# Side-chain substitutions in a minibinder against a bacterial integrase domain

The starting design was an 86-residue minibinder that laid two helices against a bacterial integrase catalytic domain-containing protein. All structures and binding effects described here were computed, and none was measured.

Target sequence: MSKSTYYFELSKINVLELRNKTLMSIIQEIFTHHKGRYGVRRVHGELVNRGFRVNHKRVQRLMRVMRLSGKRPKEKYHSYLGEAGRVADNIINRDFSTTAHLQKWTTDVSQFTFQWGKCYLSPILDMHTNEIISYDLSLHPDLKQIKRMLSKAFKRFSTFKGLGFHSDQGWQYRHDYFIGSLKEHGIIQSMSSKANCYDNGIMESFFGRLKNEMYYGYEHEFVSFAEFSQAVKEYIYYYNNERIQKKTAWIPPAKYREASMQRR

Starting binder sequence: SRRERRRERRERELIEEILDFRAIRRMLDRAIDEQFEILIELRRSGASREEIREAEEKYRILIEQYATNNEVIEELYRELRAVRAQ

Predicted complex (target, then binder):
């Protein structure tokens, strides 16, 4: 891959981050200037008056993330029972085509920081079932990690012909070993170019859930790599076999895969 | 058709917003890691209890913002899927 292609992709990511950092900074300024008395509509109106092209719902979502409400900033306390009100996605449930498992996989690497150092999780996710097919946790984000991850995934199934395997344009996915391994198994490699919201978005959401549920706020509790490794193993088992999800008809990913296979 | 063009416009708007909040998630990931490293260094250097408490509060707030941002992204993906299924 050319160096200019690599820098182009990094430049685009920075543009989005800068745009949002700037907008959030201005929202904070407006909110603070008015002593926290401005709600979403007035903040939006002020942004429009300053020449920003941003819709009301986006401002509402930004202020929600920033924890800005019509009173002094403080931790916005949400009832966890509010999950009972997260009703709503029936449309995907009607598209339970059994032809969708083993159709598209995705992968990415996420870093975890601790007092003792850093480690890196590299999982494979099936985009139909949301199941984690395999993973490798390592102190070193190197090709050996990818080799172990792929080896574990390839042992689970007898054929992969026609499977799409998606990633970003990371160096590990451009390496001859990765490309060759996928080709040997009849796997069609794809890489995100830019703004495709579905490319690695599902994997990023898996990392977000994992970090929310077992990592952020708990970093001090993991005193060694071995201890964190066991916790990740337990979490991924839980995620695959016990954690129900709306996308998978409120059953765990592994059971959803099994049910999809039986409907054939 | 006019209906199909409105659907396509709404789809593009949702995709743009999803990408924006994914960028915010990446910024929050980095900010949390940086704040955690600050907290570790304050403890190692024997900083005052007050400095440590302030750093811990910032760390807690960033984690909560990260959780809220994840909820927003999930809501946006749900809306996008609904639009595409029409």
């Amino acid at each position: 891959m050319s160096k200019s292609t690599y820098y182009f992709e990094l430049s685009k990511i920075n543009v989005l981050e800068l745009r949002n950092k700037t907008l959030m900074s201005i929202i904070q300024e407006i909110f603070t200037h008015h002593k926290g008395r401005y709600g979403v509509r007035r903040v939006h109106g002020e942004l429009v008056n300053r020449g920003f092209r941003v819709n009301h719902k986006r401002v509402q979502r930004l202020m929600r993330v920033m924890r800005l409400s019509g009173k002094r900033p403080k931790e916005k306390y949400h009832s966890y029972l509010g999950e009972a009100g997260r009703v709503a996605d029936n449309i995907i449930n009607r598209d339970f085509s059994t032809t969708a498992h083993l159709q598209k996989w995705t992968t990415d690497v996420s870093q975890f920081t601790f007092q003792w150092g850093k480690c890196y999780l590299s999982p494979i996710l099936d985009m139909h079932t949301n199941e984690i097919i395999s993973y490798d946790l390592s102190l070193h984000p190197d090709l050996k990690q990818i080799k172990r991850m792929l080896s574990k995934a390839f042992k689970r199934f007898s054929t992969f012909k026609g499977l799409g395997f998606h990633s970003d344009q990371g160096w590990q996915y451009r390496h001859d070993y990765f490309i060759g391994s996928l080709k040997e198994h009849g796997i069609i490699q794809s890489m995100s170019s830019k703004a495709n919201c579905y490319d690695n978005g599902i994997m990023e959401s898996f990392f977000g859930r994992l970090k929310n549920e077992m990592y952020y706020g708990y970093e001090h509790e993991f005193v060694s790599f071995a201890e964190f490794s066991q916790a990740v193993k337990e979490y991924i088992y839980y995620y695959n076999n016990e954690r129900i999800q709306k996308k998978t008809a409120w059953i765990p990913p592994a059971k959803y895969r099994e049910a999809s296979m039986q409907r054939r | 058709s006019r209906r199909e063009r409105r659907r396509e416009r709404r789809e593009r708007e949702l995709i743009e917003e999803i990408l924006d909040f994914r960028a915010i998630r990446r910024m929050l990931d980095r900010a949390i890691d940086e704040q955690f490293e600050i907290l570790i260094e304050l403890r190692r250097s024997g900083a005052s209890r007050e400095e440590i408490r302030e750093a811990e509060e910032k760390y807690r707030i960033l984690i909560e913002q990260y959780a809220t941002n994840n909820e927003v992204i999930e809501e946006l993906y749900r809306e996008l899927r609904a639009v595409r299924a029409q």

On the binder's first helix, Phe36 rested against target Thr113, Phe114, Glu219 and His220. Binder Arg22 and Arg25 paired with target Glu204, and binder Asp29 with target Lys211. Both helices met target Tyr216, through Ile32, Ile63 and Tyr66. The second helix also ran past target Arg61, Arg64 and Val65 and reached Cys197 and Tyr198.

Each variant was made from the best design so far, called the parent sequence, and replaced it only if predicted to be better.

## Glu71→Gln + Glu79→Arg

The predicted verdict on Glu71→Gln + Glu79→Arg was that it was inconsequential. On the second helix, binder position 71 traded a salt bridge with target Arg64 for a hydrogen bond, while position 79 lost its salt bridge with target Arg61 and placed a like charge nearby. Binder Met27 gained contact with target Lys21. The less favorable electrostatics carried no evident net cost, suggesting that neither ion pair was essential.

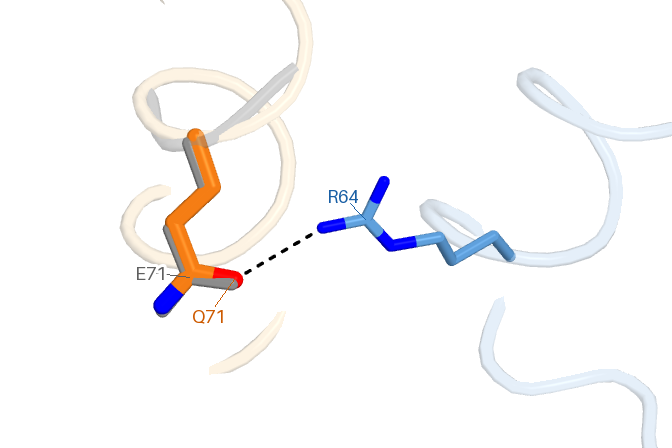
Glu71→Gln beside target Arg64, with the old side chain in gray, the new one in orange and the target in blue. In every panel, a dashed line is a polar contact in that particular model; the description keeps to bonds found in a majority of the models.

## Ala82→Ser

After Ala82→Ser, the modelled interface was plausibly as stable as before. Neither side chain, near the end of the binder's second helix, made lasting contact with the target. Elsewhere, binder Arg22 lost its hydrogen bond to the backbone of target Cys197, apparently without penalty.

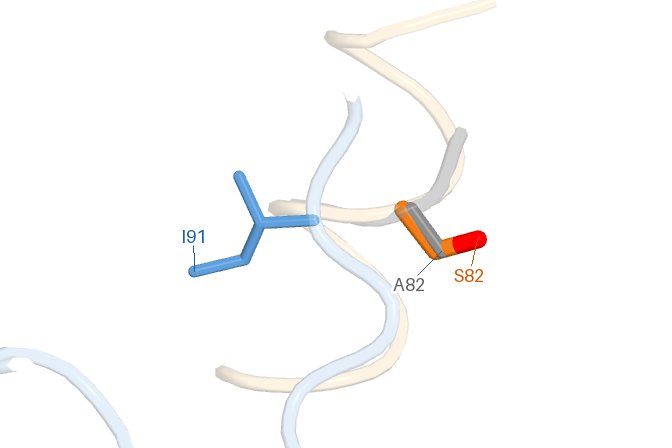
Ala82→Ser, shown with target Ile91.

## Leu76→Phe + Tyr77→His

With Leu76→Phe + Tyr77→His, predicted affinity fell far below that of the parent sequence. Binder Leu76 had lain against target Arg61, while binder Tyr77 had touched target Tyr198 and hydrogen-bonded to the Cys197 backbone. The variant could not be placed reliably on the target. Phenylalanine may have been too bulky, or histidine too short to replace the tyrosine hydroxyl, but their effects could not be separated.

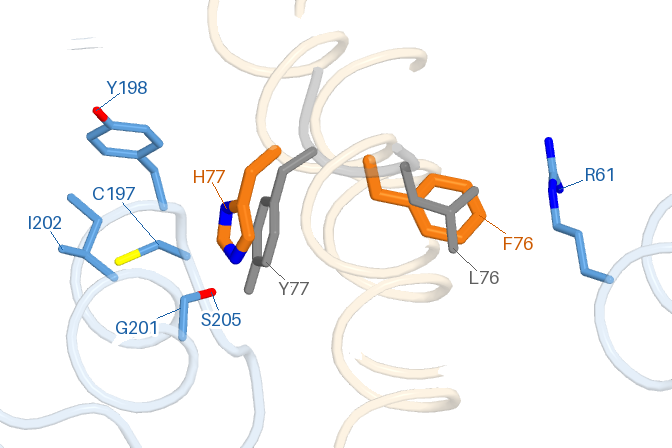
Leu76→Phe + Tyr77→His, with target residues including Arg61, Cys197 and Tyr198.

## Asn70→Asp

The Asn70→Asp variant was judged neutral for predicted binding. Both side chains, on the binder's second helix, only grazed target Gly208 and Asn212, so the added charge probably had little to engage.

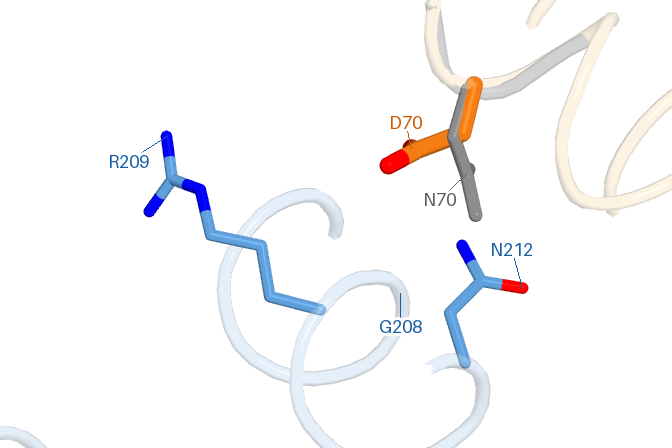
Asn70→Asp, with target Gly208, Arg209 and Asn212.

## Leu76→Ile + Leu80→Ile

Leu76→Ile + Leu80→Ile left the expected stability of the interface about the same. Binder Ile76 preserved the contact with target Arg61, whereas Ile80 lost the one leucine had made with target Tyr198. An aliphatic residue of equal size seemed sufficient at 76, and the contact at 80 seemed dispensable.

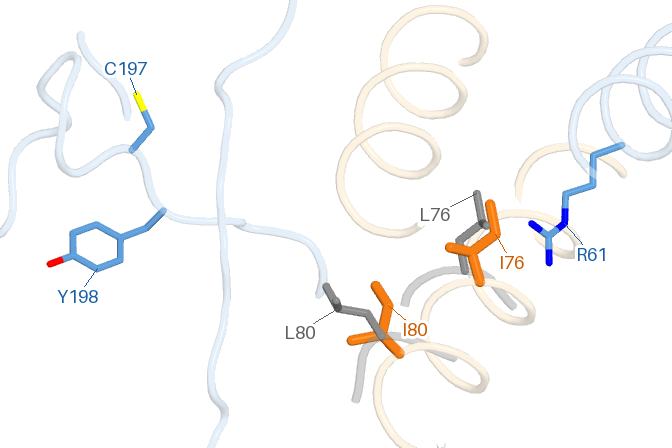
Leu76→Ile + Leu80→Ile, with target Arg61, Cys197 and Tyr198.

## Phe36→Tyr

Relative to the parent sequence, Phe36→Tyr neither raised nor lowered predicted affinity. The binder's ring stayed against target Thr113, Phe114, Glu219 and His220, and gained a hydrogen bond to His220. A hydroxyl must give up bonds to water to make such a contact, which may explain the lack of benefit.

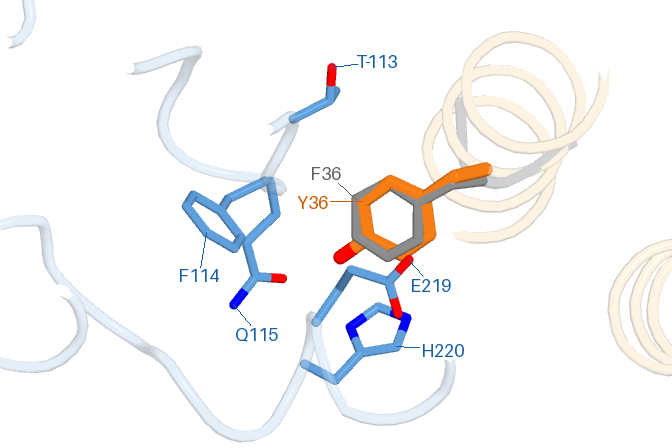
Phe36→Tyr among target Thr113, Phe114, Gln115, Glu219 and His220.

## Tyr66→Phe + Thr68→Ile

The computed effect of Tyr66→Phe + Thr68→Ile was negligible. Binder Phe66 kept the ring's contacts with target Gly208 and Tyr216 and added Lys211 and Asn212, suggesting that the hydroxyl was unnecessary. Binder Ile68 met target Arg64 and Val65, as threonine had, and binder Asp20 gained packing against target Arg58.

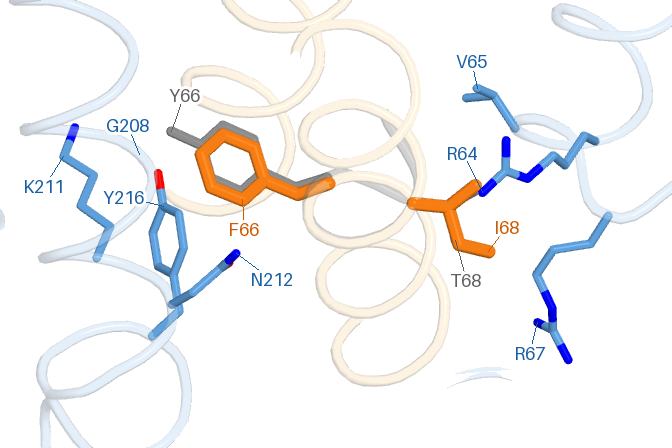
Tyr66→Phe + Thr68→Ile, with target residues including Arg64, Val65, Gly208 and Tyr216.

## Arg22→Glu + Arg26→Glu

After Arg22→Glu + Arg26→Glu, the interface was predicted to be less stable. On the first helix, binder Arg22 had engaged target Glu204 and the Cys197 backbone, while binder Arg26 had paired with target Glu17. No trustworthy arrangement emerged for the variant. Carboxylates facing these acidic partners would probably be repelled, although neither charge reversal was tested alone.

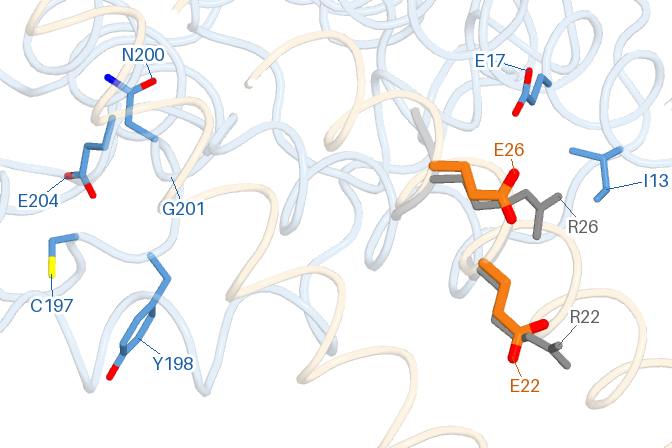
Arg22→Glu + Arg26→Glu, with target residues including Glu17, Cys197 and Glu204.

## Asp33→Glu + Leu76→His

Asp33→Glu + Leu76→His lowered predicted affinity relative to the parent sequence. Binder Asp33 had only brushed target Gln111, Thr113, Tyr215 and Tyr216, and binder Leu76 had leaned on target Arg61. The variant's placement was too uncertain to assign new contacts. Both variants with a ring at 76 had now fared poorly while isoleucine was tolerated, hinting at an aliphatic preference, but each carried a second substitution.

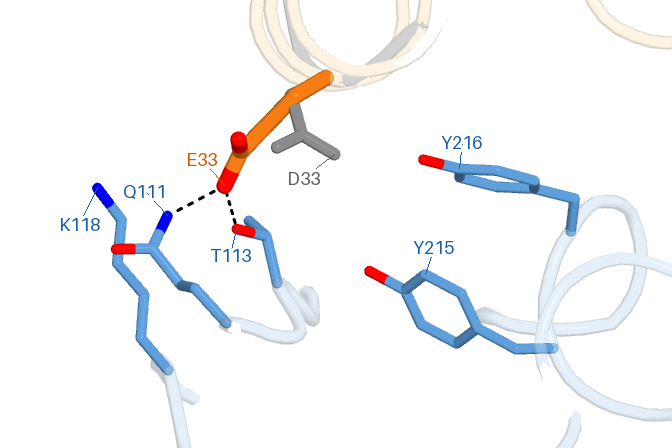
Asp33→Glu, with target Gln111, Thr113, Lys118, Tyr215 and Tyr216.

## Arg25→Leu

The prediction for Arg25→Leu was strongly detrimental. Arg25, on the binder's first helix, had both lain against target Glu204 and formed a salt bridge with it. With the shorter, uncharged leucine, the binder had no dependable position on the target. This single substitution implicated the arginine as an anchor, probably through its charge and reach.

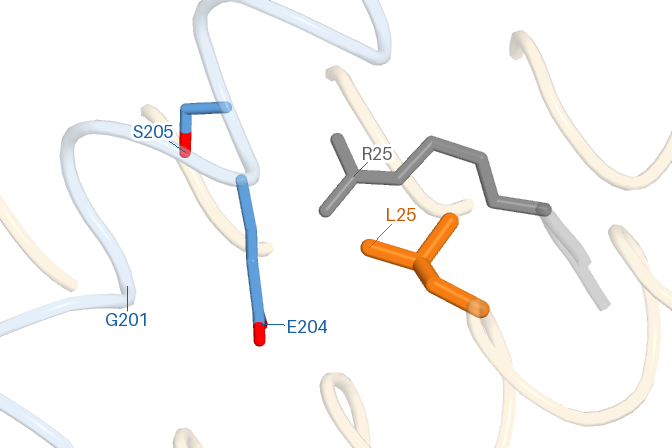
Arg25→Leu, with target Gly201, Glu204 and Ser205.

## Ile24→Leu + Tyr66→Leu

The modelled interface after Ile24→Leu + Tyr66→Leu was plausibly no more or less stable. Binder position 24 kept its contact with target Met24 but lost Asn20, and position 66 lost its hold on target Gly208 and Tyr216. The binder also sat differently, so a rearrangement may have offset the missing ring.

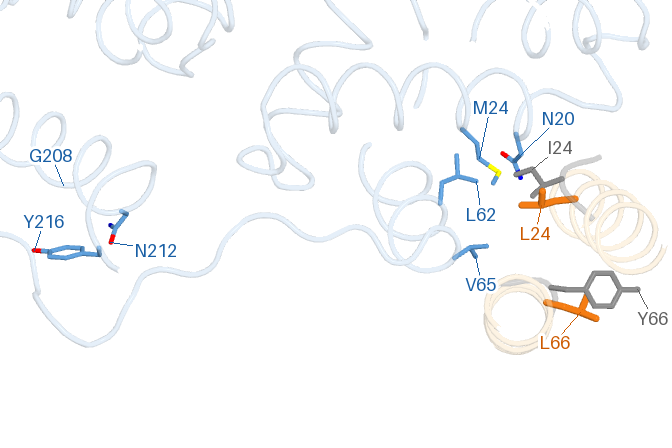
Ile24→Leu + Tyr66→Leu, with target residues including Asn20, Met24, Gly208 and Tyr216.

## Thr68→Ile + Val72→Ala

Thr68→Ile + Val72→Ala raised predicted affinity, and this variant replaced the starting design as the parent sequence. Binder Ile68 retained contact with target Arg64 and Val65. Binder Val72 had pressed against target Arg61 and Arg64, whereas alanine scarcely reached Arg61, and the binder shifted. The smaller side chain may have let the second helix resettle. Ile68 had brought no gain alongside Phe66, but neither substitution was isolated.

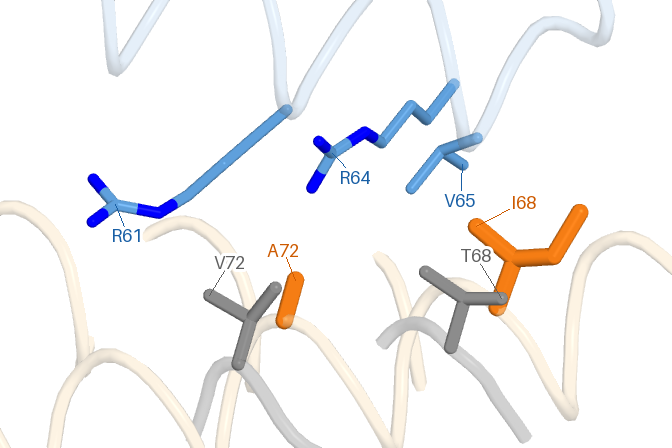
Thr68→Ile + Val72→Ala, with target Arg61, Arg64 and Val65.

## Glu17→Asp + Ile63→Arg

The Glu17→Asp + Ile63→Arg variant was judged detrimental to predicted binding. On the first helix, the shorter binder Asp17 still touched target Arg58 but lost the salt bridge to Arg61. Binder Arg63 lay against target Tyr216, as isoleucine had. Binder Tyr59 lost its packing against target Gly217, while binder Asp20 gained a hydrogen bond to target Asn20. A long, charged residue at 63 may have disturbed nearby packing, though the cause remained unresolved.

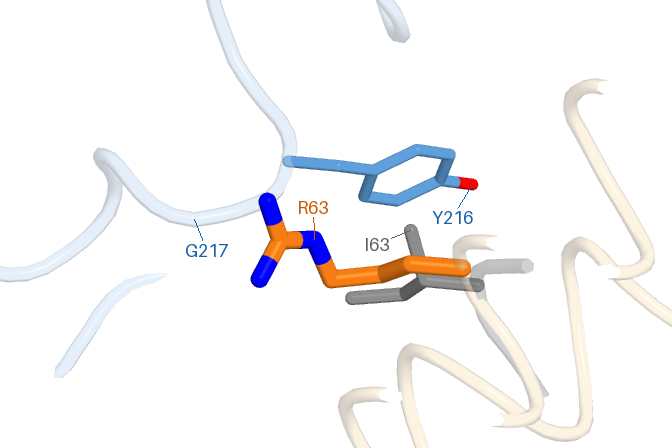
Ile63→Arg, with target Tyr216 and Gly217.

## Glu17→Lys

After Glu17→Lys, the modelled interface was plausibly more stable, and the substitution joined the parent sequence. Binder Glu17 had touched target Arg58 and paired with Arg61, whereas lysine found no lasting partner. The binder shifted again, bringing its Gln65 against target Tyr77. The benefit was therefore probably indirect: a positive charge may have disfavored the position beside those arginines and promoted a better fit elsewhere.

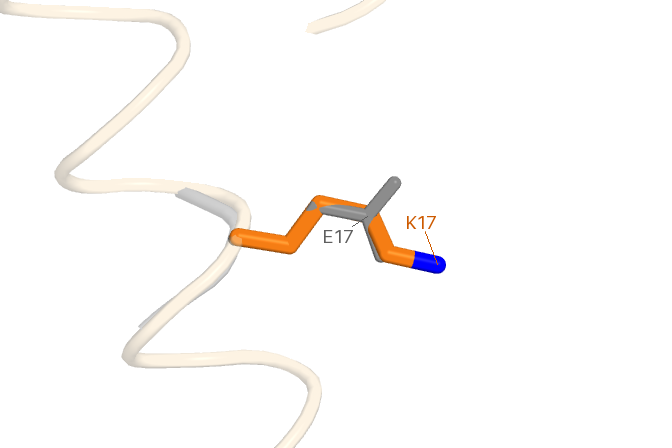
Glu17→Lys, with the old binder overlaid on the new pose and no target residue near enough to draw.

## Lys17→Glu + Phe36→Tyr

With Lys17→Glu + Phe36→Tyr, predicted affinity dropped below that of the parent sequence. Binder Glu17 regained target Arg58 and Arg61, and the binder moved, its Asp20 engaging target Arg19, Asn20 and Arg58. Binder Gln65, Ile68 and Asn70 lost contact with target Tyr77, Pro73 and Gly208, respectively. Binder Tyr36 preserved the ring's contacts and had earlier been neutral alone, making the reversal at 17 the likelier cause.

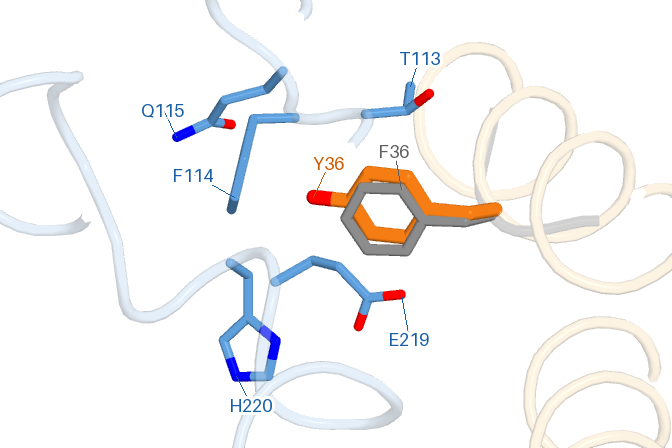
Phe36→Tyr, with the old binder overlaid on the new pose beside target Thr113, Phe114, Gln115, Glu219 and His220.

## Ala72→Val + Arg78→Glu

The predicted verdict on Ala72→Val + Arg78→Glu was strongly beneficial, and both substitutions were carried forward. On the second helix, binder Arg78 had sat close to the like-charged target Arg41. Glutamate formed a salt bridge there while keeping contact with target Lys246, and binder Arg81 gained contact with target Lys247. Neither alanine nor valine at binder position 72 now touched the target consistently. Turning repulsion into attraction was the most plausible explanation, although Arg78→Glu was not tested alone.

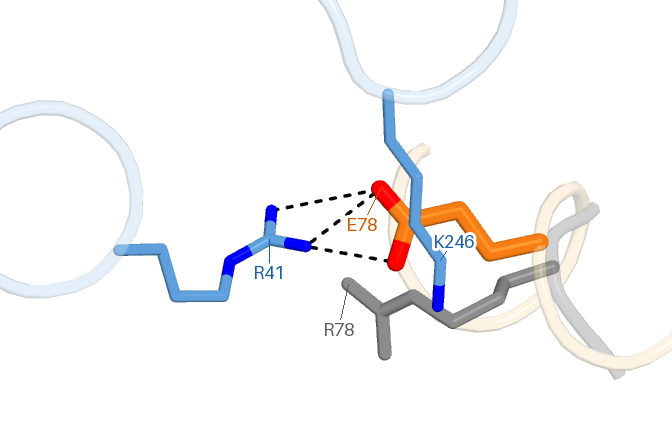
Arg78→Glu, with target Arg41 and Lys246.

## Asp33→Gln + Glu64→Met

After Asp33→Gln + Glu64→Met, the interface was expected to be about as stable as before, and neither substitution was kept. Where aspartate had made only glancing contact, binder Gln33 hydrogen-bonded to target Gln111, Thr113 and Tyr216. Binder Met64 retained target Pro73 and added Glu75, and binder Asp29 and Glu37 gained contacts with target Tyr216 and Thr113, respectively. These richer contacts did not explain the unchanged outcome.

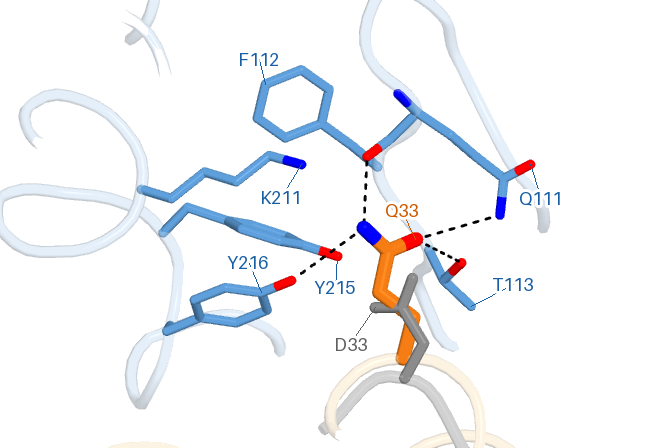
Asp33→Gln, with target residues including Gln111, Thr113 and Tyr216.

## The resulting design

The best design carried Glu17→Lys + Thr68→Ile + Arg78→Glu, position 72 having returned to valine. It was predicted to bind far better than the starting design, with a confidently modelled interface.

Final binder sequence: SRRERRRERRERELIEKILDFRAIRRMLDRAIDEQFEILIELRRSGASREEIREAEEKYRILIEQYAINNEVIEELYEELRAVRAQ

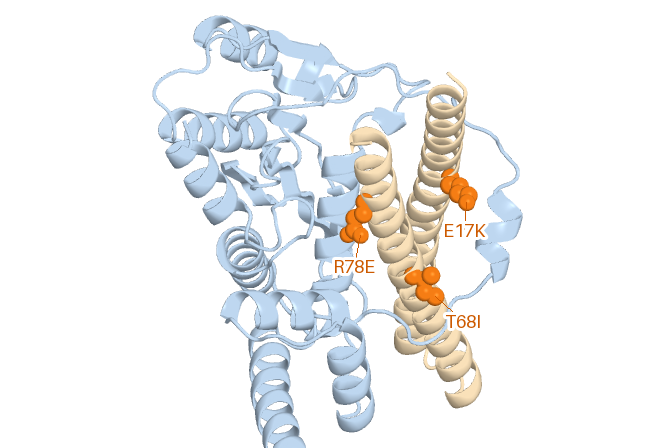
The final complex, with the target in pale blue, the binder in pale orange and side chains differing from the start as orange spheres.

## What this target wants from a binder

The predictions favored complementary charge in two regions. Target Glu204 was met by binder arginines at 22, 25 and 26, with the clearest evidence for Arg25. The target's basic residues were met by glutamates on the second helix: Glu71 at Arg72, Glu74 at Arg42 and Arg209, and Glu78 at Arg41. At binder position 17, lysine was favored over glutamate, apparently for its influence on placement.

The favored design also kept an aromatic ring at binder position 36 against target Thr113 and Phe114, and surrounded target Tyr216 with the largely nonpolar Ile32, Ile63 and Tyr66, although position 66 had tolerated changes in the starting design. Binder Asp29 paired with target Lys211, and binder Ile68 rested on target Pro73.

The predictions argued against replacing binder Arg25 with leucine and, less directly, against acids at 22 and 26, arginine at 63 or 78, and rings at 76. Extra hydrogen bonds at 33 or 36 brought no evident gain. Predicted binding appeared to depend more on matching charges and on where the helices settled than on adding contacts.